# A nanobody against a ToxN/AbiQ toxin, swap by swap

The target is a ToxN/AbiQ family toxin from a type III toxin-antitoxin system of Bacillota, possibly just one domain of it: MKIHLKDNKIALYDIESDYRQYLFQYDFRVNLKLGRRFVGIIVGIEDYTYFIPLTSKPLRKNGKRRNPRTTVEIYNESHEIIAALLINNMIPVPQGVYKRIDINNDKYKDYLNNEYIYLKKQSTREEIERKINNVVNAVFVKKDEFLTSFCCDYLKLQALCDQ

The starting binder is a 120-residue nanobody: QVQLQESGGGLVQAGGSLRLSCAASGSTISNYWMGWYRQAPGKQRELVAHSGLFGFLEYADSVKGRFTISRDNAKNTVYLQMNSLKPEDTAVYYCNAVRVDEDGEYPQYWGQGTQVTVSS

A model of the two together, with the target as the first chain:
Amino acid sequence: MKIHLKDNKIALYDIESDYRQYLFQYDFRVNLKLGRRFVGIIVGIEDYTYFIPLTSKPLRKNGKRRNPRTTVEIYNESHEIIAALLINNMIPVPQGVYKRIDINNDKYKDYLNNEYIYLKKQSTREEIERKINNVVNAVFVKKDEFLTSFCCDYLKLQALCDQ
Amino acid sequence: QVQLQESGGGLVQAGGSLRLSCAASGSTISNYWMGWYRQAPGKQRELVAHSGLFGFLEYADSVKGRFTISRDNAKNTVYLQMNSLKPEDTAVYYCNAVRVDEDGEYPQYWGQGTQVTVSS
């Protein structure tokens, strides 16, 4: 299964809450942030476009690190962790439900720019691709019990996306 | 932390009915995705019904039209009404609660289960 970033330049995207609520009705693992913007990146996986969410809470609520098989940690220039990509919660998206964020005119410009700078690094992009490939292989091919239960139900969500 | 206690299981003849209850304590169920699962001997646990947060209900194909999930937030309880029971419905039935969280953590809580046995 071939994984590639959608375009030559990493960008941050916002995704419509109505679409997220629609998917959430069928999978509780779909991240639902009612009343707040849901920021992430877009990647291509086979014939689908996927949205991978960023969380500004990179540690678990118990203070421990998130699962390294499904998480890409994002750091600022001072080497402080500021966010995490949550591959386990990625969802397929159709045209029209995601919109590029204009960082320069955003209320959170400095924070978003720190994420963007880190995401642009070639090593970060390679890590993202490697981890997505490993998750997709574990869920679709190896049928890993833990990752299949931990990740969104990608096939079910793909069927909903096609409607 | 929510704690779940199932009740209402038992022995019933095919064609009969049972109503399972899942009483929750420690937290209100209003912020939880609630569900019923079942497990027969030698088989994997399978979904029977979900009650989502926005009134959405989902049923396994094998129980559609026969089973109804409902909740009573005032009593902090979830129900599974099981009608037209068949021997293949024989299983331990488990109540499940998932706390919906905005940060990718979805703690799950399970009851101890209640046995349902349907005789022919």

The site on the toxin has an aromatic face, where helical F24, Q25 and Y26 lead into a loop carrying F28, R29, L32 and L34. Alongside is a polar, strongly basic region that includes N31, K33, T55, K57, R60, K61 and R66, with N88, N89 and F150 nearby. At the start, the nanobody's CDR1 and CDR2 lie against the aromatic face, while CDR3 spans both regions.

Every structure and binding outcome here is computed, and none is measured. Residues are numbered sequentially along each chain, not by an antibody scheme. Each step is made on, and compared with, the best design so far, which I call the template.

## Step 1: L57T/E58D

Both swaps are in CDR2. L57 has no lasting contact with the toxin, while E58 forms a salt bridge with the toxin's K156.

The pair is predicted to boost binding and becomes the template. T57 stays out of contact, and the shorter D58 gives up K156 to rest against Y26. Binder H50 also gains a hydrogen bond to the backbone of the toxin's Q25. CDR2 may be settling more closely on the helix, though the credit cannot be divided between the swaps.

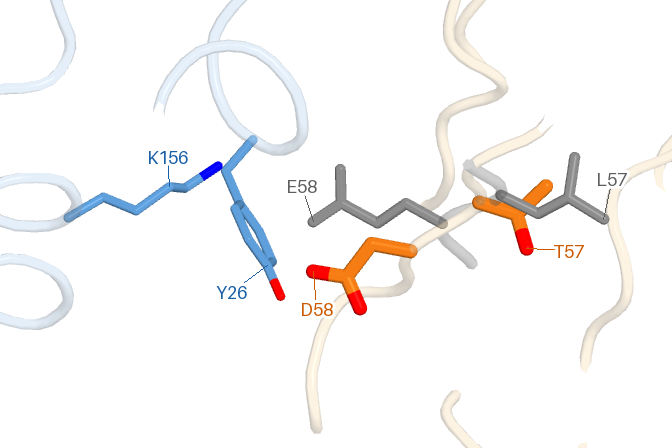
L57T/E58D near the toxin's Y26 and K156, with old side chains in gray, new ones in orange and target residues in blue. The close-ups each come from a single predicted structure, whose polar contacts are dashed; the description keeps to bonds found in a majority of the models.

## Step 2: F54W/V100L

F54 in CDR2 lies against the toxin's F24 and L32, and V100 in CDR3 meets F24 too. Both swaps add hydrophobic bulk.

Predicted binding is sharply reduced, and the template stays. The model cannot place this variant with confidence, so there are no new contacts to read. Crowding around F24 is plausible, but either swap could be responsible.

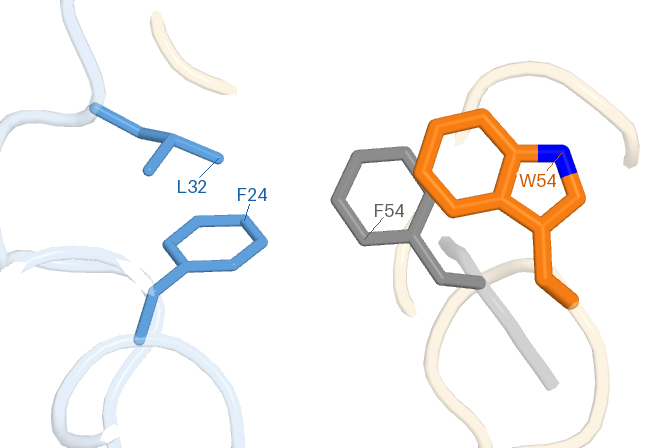
F54W, with the variant laid onto the earlier design's pose, beside the toxin's F24 and L32.

## Step 3: V100T/E102R

In CDR3, V100 touches the toxin's F24, while E102 makes a backbone hydrogen bond to N31 and a salt bridge with R36. The first swap keeps the shape and adds a hydroxyl; the second reverses a charge.

This design is more likely to bind, by the model, and both swaps are carried forward. T100 still meets F24, and R102 lies along the toxin's K61. Binder D103 leaves K57 and picks up a hydrogen bond to N31 and a salt bridge with K33. Binder D101 loses its bridge to K61, and F54 trades F24 for L34.

An arginine is a surprising fit for so basic a surface. The benefit may come from the rearranged loop and the new partners for D103, but neither swap is tested alone.

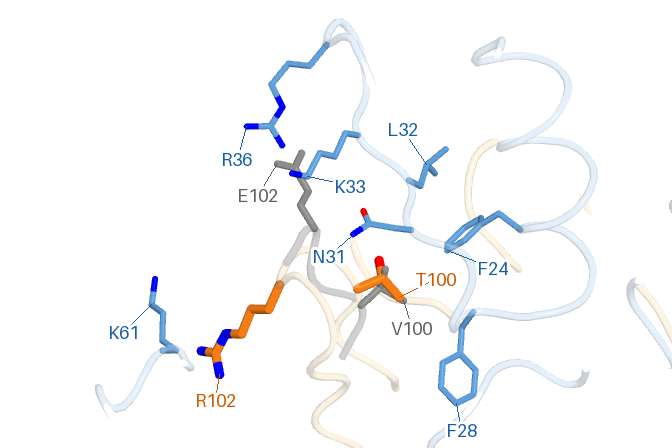
V100T/E102R among the toxin's F24, N31, K33, R36 and K61.

## Step 4: G104A/Y106D

G104 in CDR3 only grazes the toxin's R66, L86, N88, N89 and F150. Y106 leans on F28 and R29, and hydrogen bonds to N89 and the R29 backbone.

The calculation strongly disfavors the pair, which yields no reliable pose and is dropped. Aspartate cannot replace the broad surface of a ring, and alanine may crowd a tight spot or restrict a turn that needs glycine. Either could account for the loss.

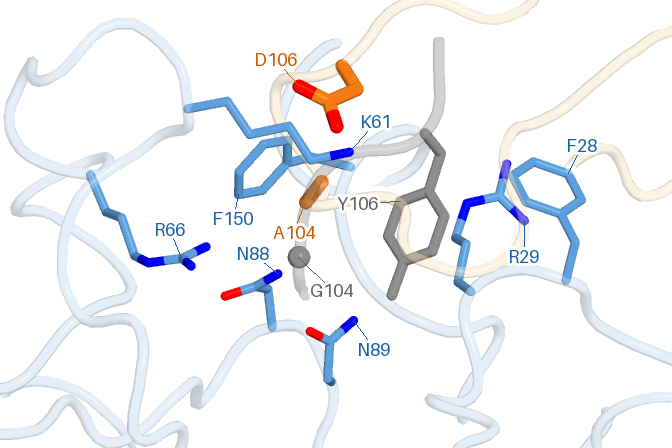
G104A/Y106D with the toxin's F28, R29, R66, N88, N89 and F150.

## Step 5: F56W/D103T

F56 in CDR2 covers the toxin's Q25 and Y26. D103 in CDR3 bridges to K33, hydrogen bonds to N31 and T55, sits against T55, and uses its backbone to bond to R66.

Together the swaps are predicted to diminish binding greatly, and the template is kept. No convincing complex emerges. Losing the carboxylate looks costly, although this step cannot separate that from the larger ring at 56.

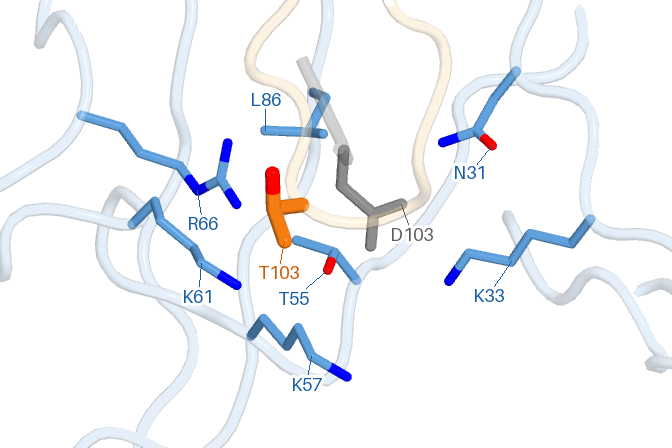
D103T, with the variant laid onto the earlier design's pose, near the toxin's N31, K33, T55 and R66.

## Step 6: F56Y/D58E

These CDR2 neighbors share the toxin's Y26, and F56 also touches Q25. One swap adds a hydroxyl, and the other restores the original glutamate.

Predicted binding is reduced, so neither is kept. Y56 retains only Q25, and E58 finds no steady partner. Over in CDR3, Y106 releases the R29 backbone and engages N88 and F150. The likeliest cost is that both CDR2 positions have let go of Y26, whichever swap causes it.

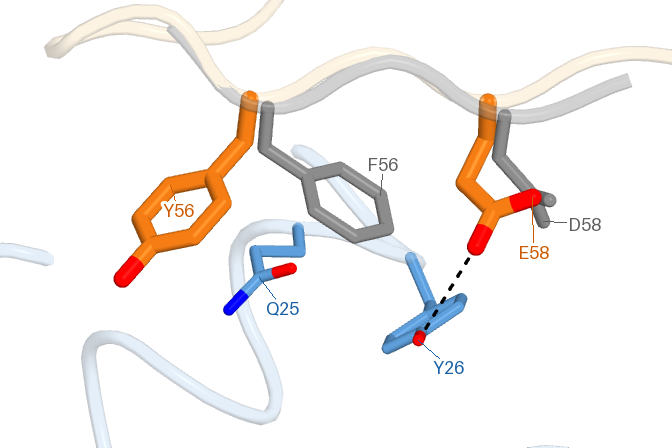
F56Y/D58E beside the toxin's Q25 and Y26.

## Step 7: W33F

W33 in CDR1 sits against the toxin's F24 and F28. Phenylalanine keeps the position aromatic but makes it smaller.

The variant is less likely to bind, by the model, and tryptophan stays. F33 reaches the same partners, so the contacts alone do not explain the drop. Presumably the larger indole fills the space between those rings more completely.

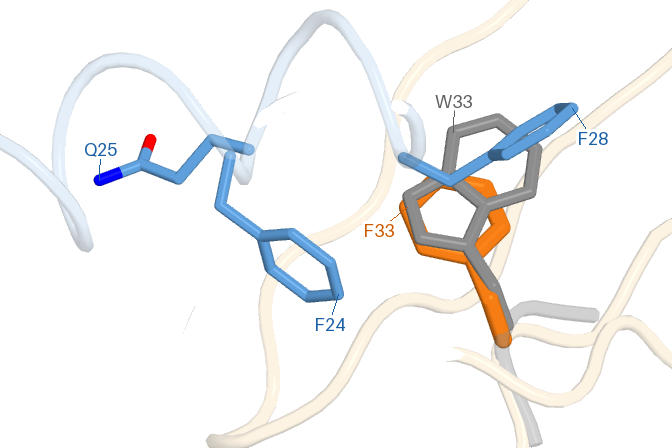
W33F against the toxin's F24, Q25 and F28.

## Step 8: D103T

Now the threonine swap is made alone. It removes the aspartate that ties CDR3 to the toxin's N31, K33 and T55, at a position whose backbone bonds to R66.

Predicted binding falls steeply, and the swap is discarded. Again the model finds no dependable placement. This change is therefore enough to produce a loss like that of step 5, leaving the effect of F56W unknown. A neutral, branched side chain probably cannot stand in for a carboxylate among these hydrogen-bond donors.

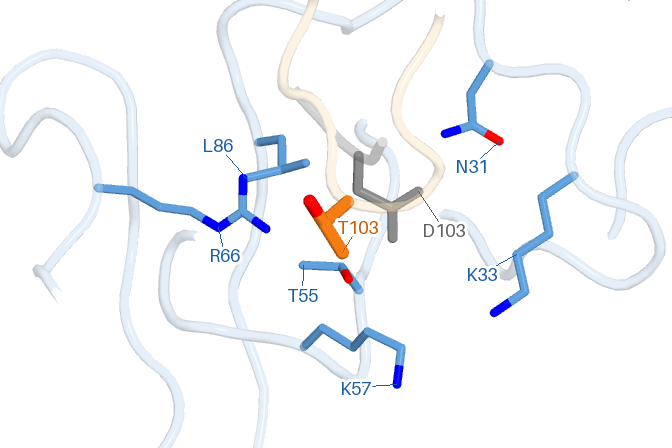
D103T surrounded by the toxin's N31, K33, T55, K57 and R66.

## Step 9: F54Y/D58I

In the template, CDR2's F54 rests on the toxin's L32 and L34, and D58 on Y26. The swaps make the first position more polar and the second hydrophobic.

The pair is heavily disfavored by the calculation and goes no further. With no trustworthy pose, I can only suggest that a hydroxyl is awkward among leucines, or that branched isoleucine fits poorly beside Y26. Both variants that enlarge F54 fare badly, but each carries another swap.

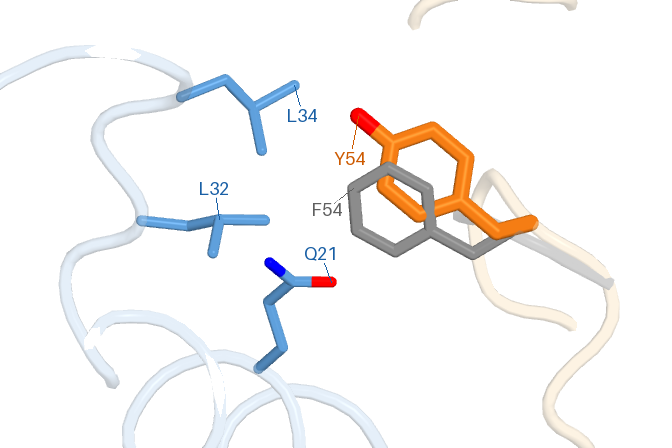
F54Y, with the variant laid onto the earlier design's pose, near the toxin's Q21, L32 and L34.

## Step 10: D103N

Asparagine has nearly the shape of D103 and can still hydrogen bond, but it lacks the charge that pairs with the toxin's K33.

The swap is predicted to diminish binding severely, and aspartate remains. The model again fails to settle on a complex. Since both threonine and this close mimic give a large loss, the negative charge is probably what this basic part of the site requires.

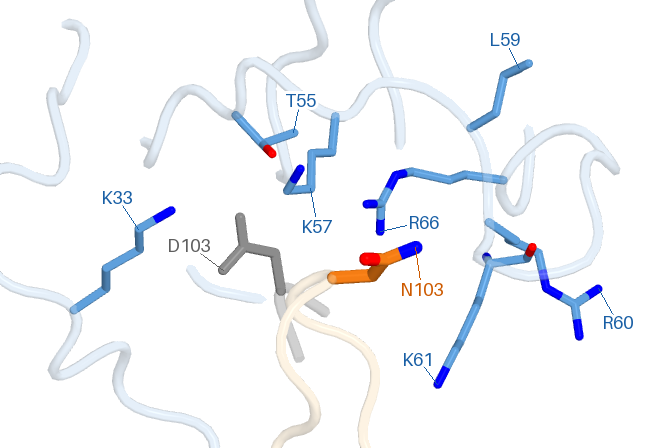
D103N near the toxin's K33, T55, K57, K61 and R66.

## Step 11: H50R/E105Y

H50 in CDR2 hydrogen bonds to the backbone of the toxin's Q25. E105 in CDR3 runs along R60 and hydrogen bonds to the K61 backbone.

This variant is far less likely to bind, by the model, and is set aside. Its position on the toxin is uncertain. Arginine may be too long for the Q25 bond, and tyrosine removes an acid from a basic neighborhood, but the two effects cannot be told apart.

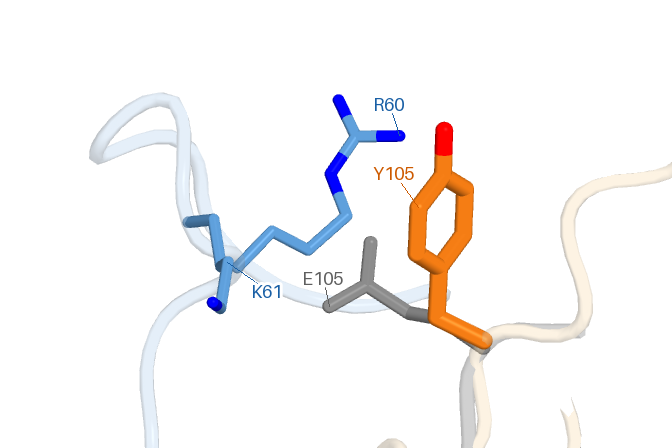
E105Y beside the toxin's R60 and K61.

## Step 12: G52A

G52 in CDR2 makes no persistent contact with the toxin. Alanine adds just a methyl group.

Predicted binding is improved, and A52 joins the template. The new residue touches the toxin's Q25. In CDR3, G104 gains a backbone hydrogen bond to N89, and Y106 leaves the R29 backbone to lie against F150 and bond to its backbone. F54 loses L32. The methyl probably fills a small gap at the helix and may steady CDR2, with the distant changes following from a shift in seating.

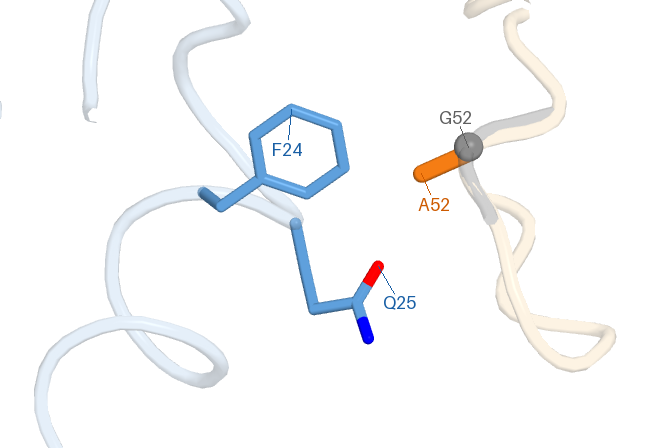
G52A next to the toxin's F24 and Q25.

## Step 13: Y106H

Y106 in CDR3 now contacts the toxin's F28, R29 and F150, with a hydrogen bond to the F150 backbone. Histidine offers a smaller ring.

Predicted binding is essentially unchanged, so the template keeps tyrosine. H106 holds F28 and R29 but loses F150. This suggests that a ring against F28 and R29 does most of the work, and it would fit the loss in step 4, where the ring was removed alongside another swap.

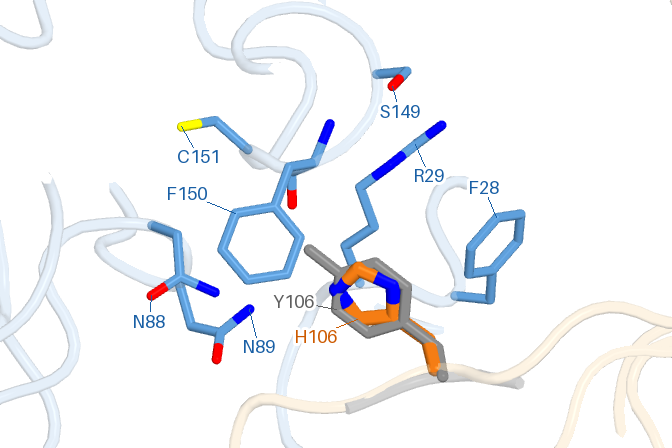
Y106H among the toxin's F28, R29, N89 and F150.

## Step 14: F56T

This swap replaces the CDR2 ring covering the toxin's Q25 and Y26 with a small polar side chain.

It is disfavored by the calculation, and F56 stays. T56 still touches both residues and even adds a hydrogen bond to Q25. That bond apparently does not repay the loss of a broad nonpolar surface.

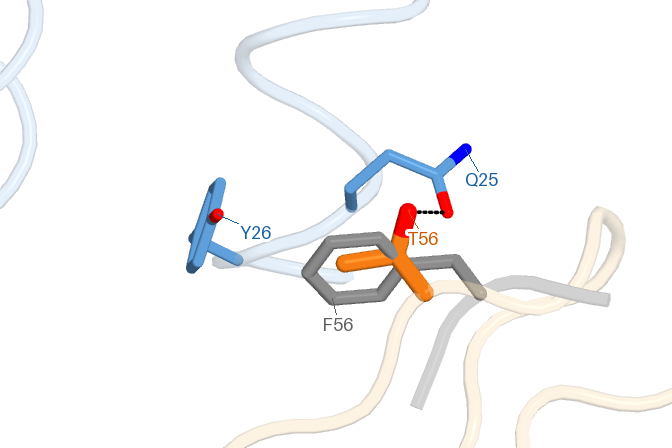
F56T beside the toxin's Q25 and Y26.

## Step 15: D58G

D58 in CDR2 rests against the toxin's Y26. Glycine removes the side chain altogether.

The change is predicted to diminish binding and is not adopted. G58 has no stable contact, and the shifts of step 12 reverse: G104 loses N89, Y106 returns from F150 to the R29 backbone, and F54 regains L32. Aspartate seems to help seat the binder through Y26, though glycine's flexibility could also contribute.

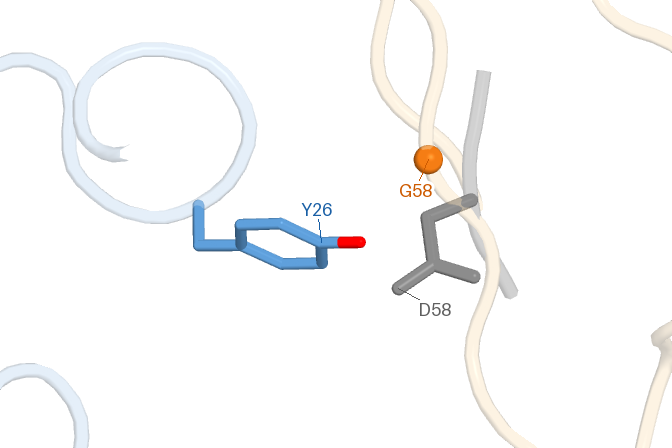
D58G near the toxin's Y26.

## Step 16: F56V

Valine keeps position 56 hydrophobic but takes away the ring that spans the toxin's Q25 and Y26.

Predicted binding is reduced, leaving the template as it is. V56 reaches only Q25. Binder G104 loses N89, and Y106 again exchanges F150 for the R29 backbone. Taken with threonine and tyrosine, this suggests that the site prefers a large, flat and nonpolar side chain here.

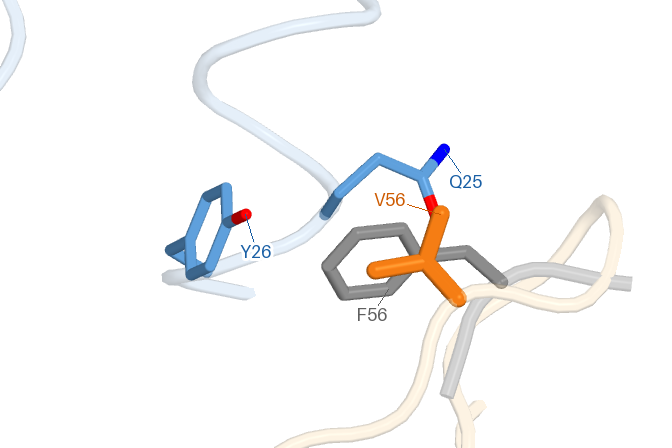
F56V beside the toxin's Q25 and Y26.

## The resulting design

The best design is the template from step 12, carrying G52A/L57T/E58D/V100T/E102R. It is much more likely to bind than the starting nanobody, by the model, and its interface is predicted with confidence.

Its sequence is: QVQLQESGGGLVQAGGSLRLSCAASGSTISNYWMGWYRQAPGKQRELVAHSALFGFTDYADSVKGRFTISRDNAKNTVYLQMNSLKPEDTAVYYCNAVRTDRDGEYPQYWGQGTQVTVSS

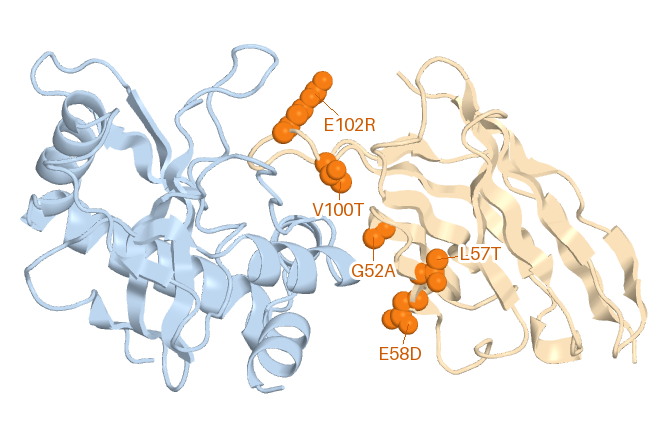
The whole final complex, with the toxin in pale blue, the nanobody in pale orange and the side chains that differ from the start as orange spheres.

## What this target wants

On the toxin's aromatic face, the predictions favor broad rings supported by small residues. Binder W33 covers F24 and F28, and F56 covers Q25 and Y26; smaller side chains at either position reduce predicted binding. A52 fits against Q25, H50 bonds to its backbone, and the short D58 stays on Y26. Binder L53, F54, V98 and T100 complete the cover over F24, F28 and L34.

In the basic region, the clearest preference is for aspartate at binder position 103, facing the toxin's K33, N31 and T55. Neither threonine nor asparagine replaces it. Acid is not needed throughout CDR3, however, since E102R belongs to a favored pair. Position 106 appears to want a ring against F28 and R29, with tyrosine and histidine about equal.

The calculations argue against neutralizing D103, shrinking W33 or F56, and stripping the side chain from D58. Added bulk at binder positions 50, 54, 100, 104 and 105 also deserves caution, although those large predicted losses all come from paired swaps and cannot be pinned on a single position.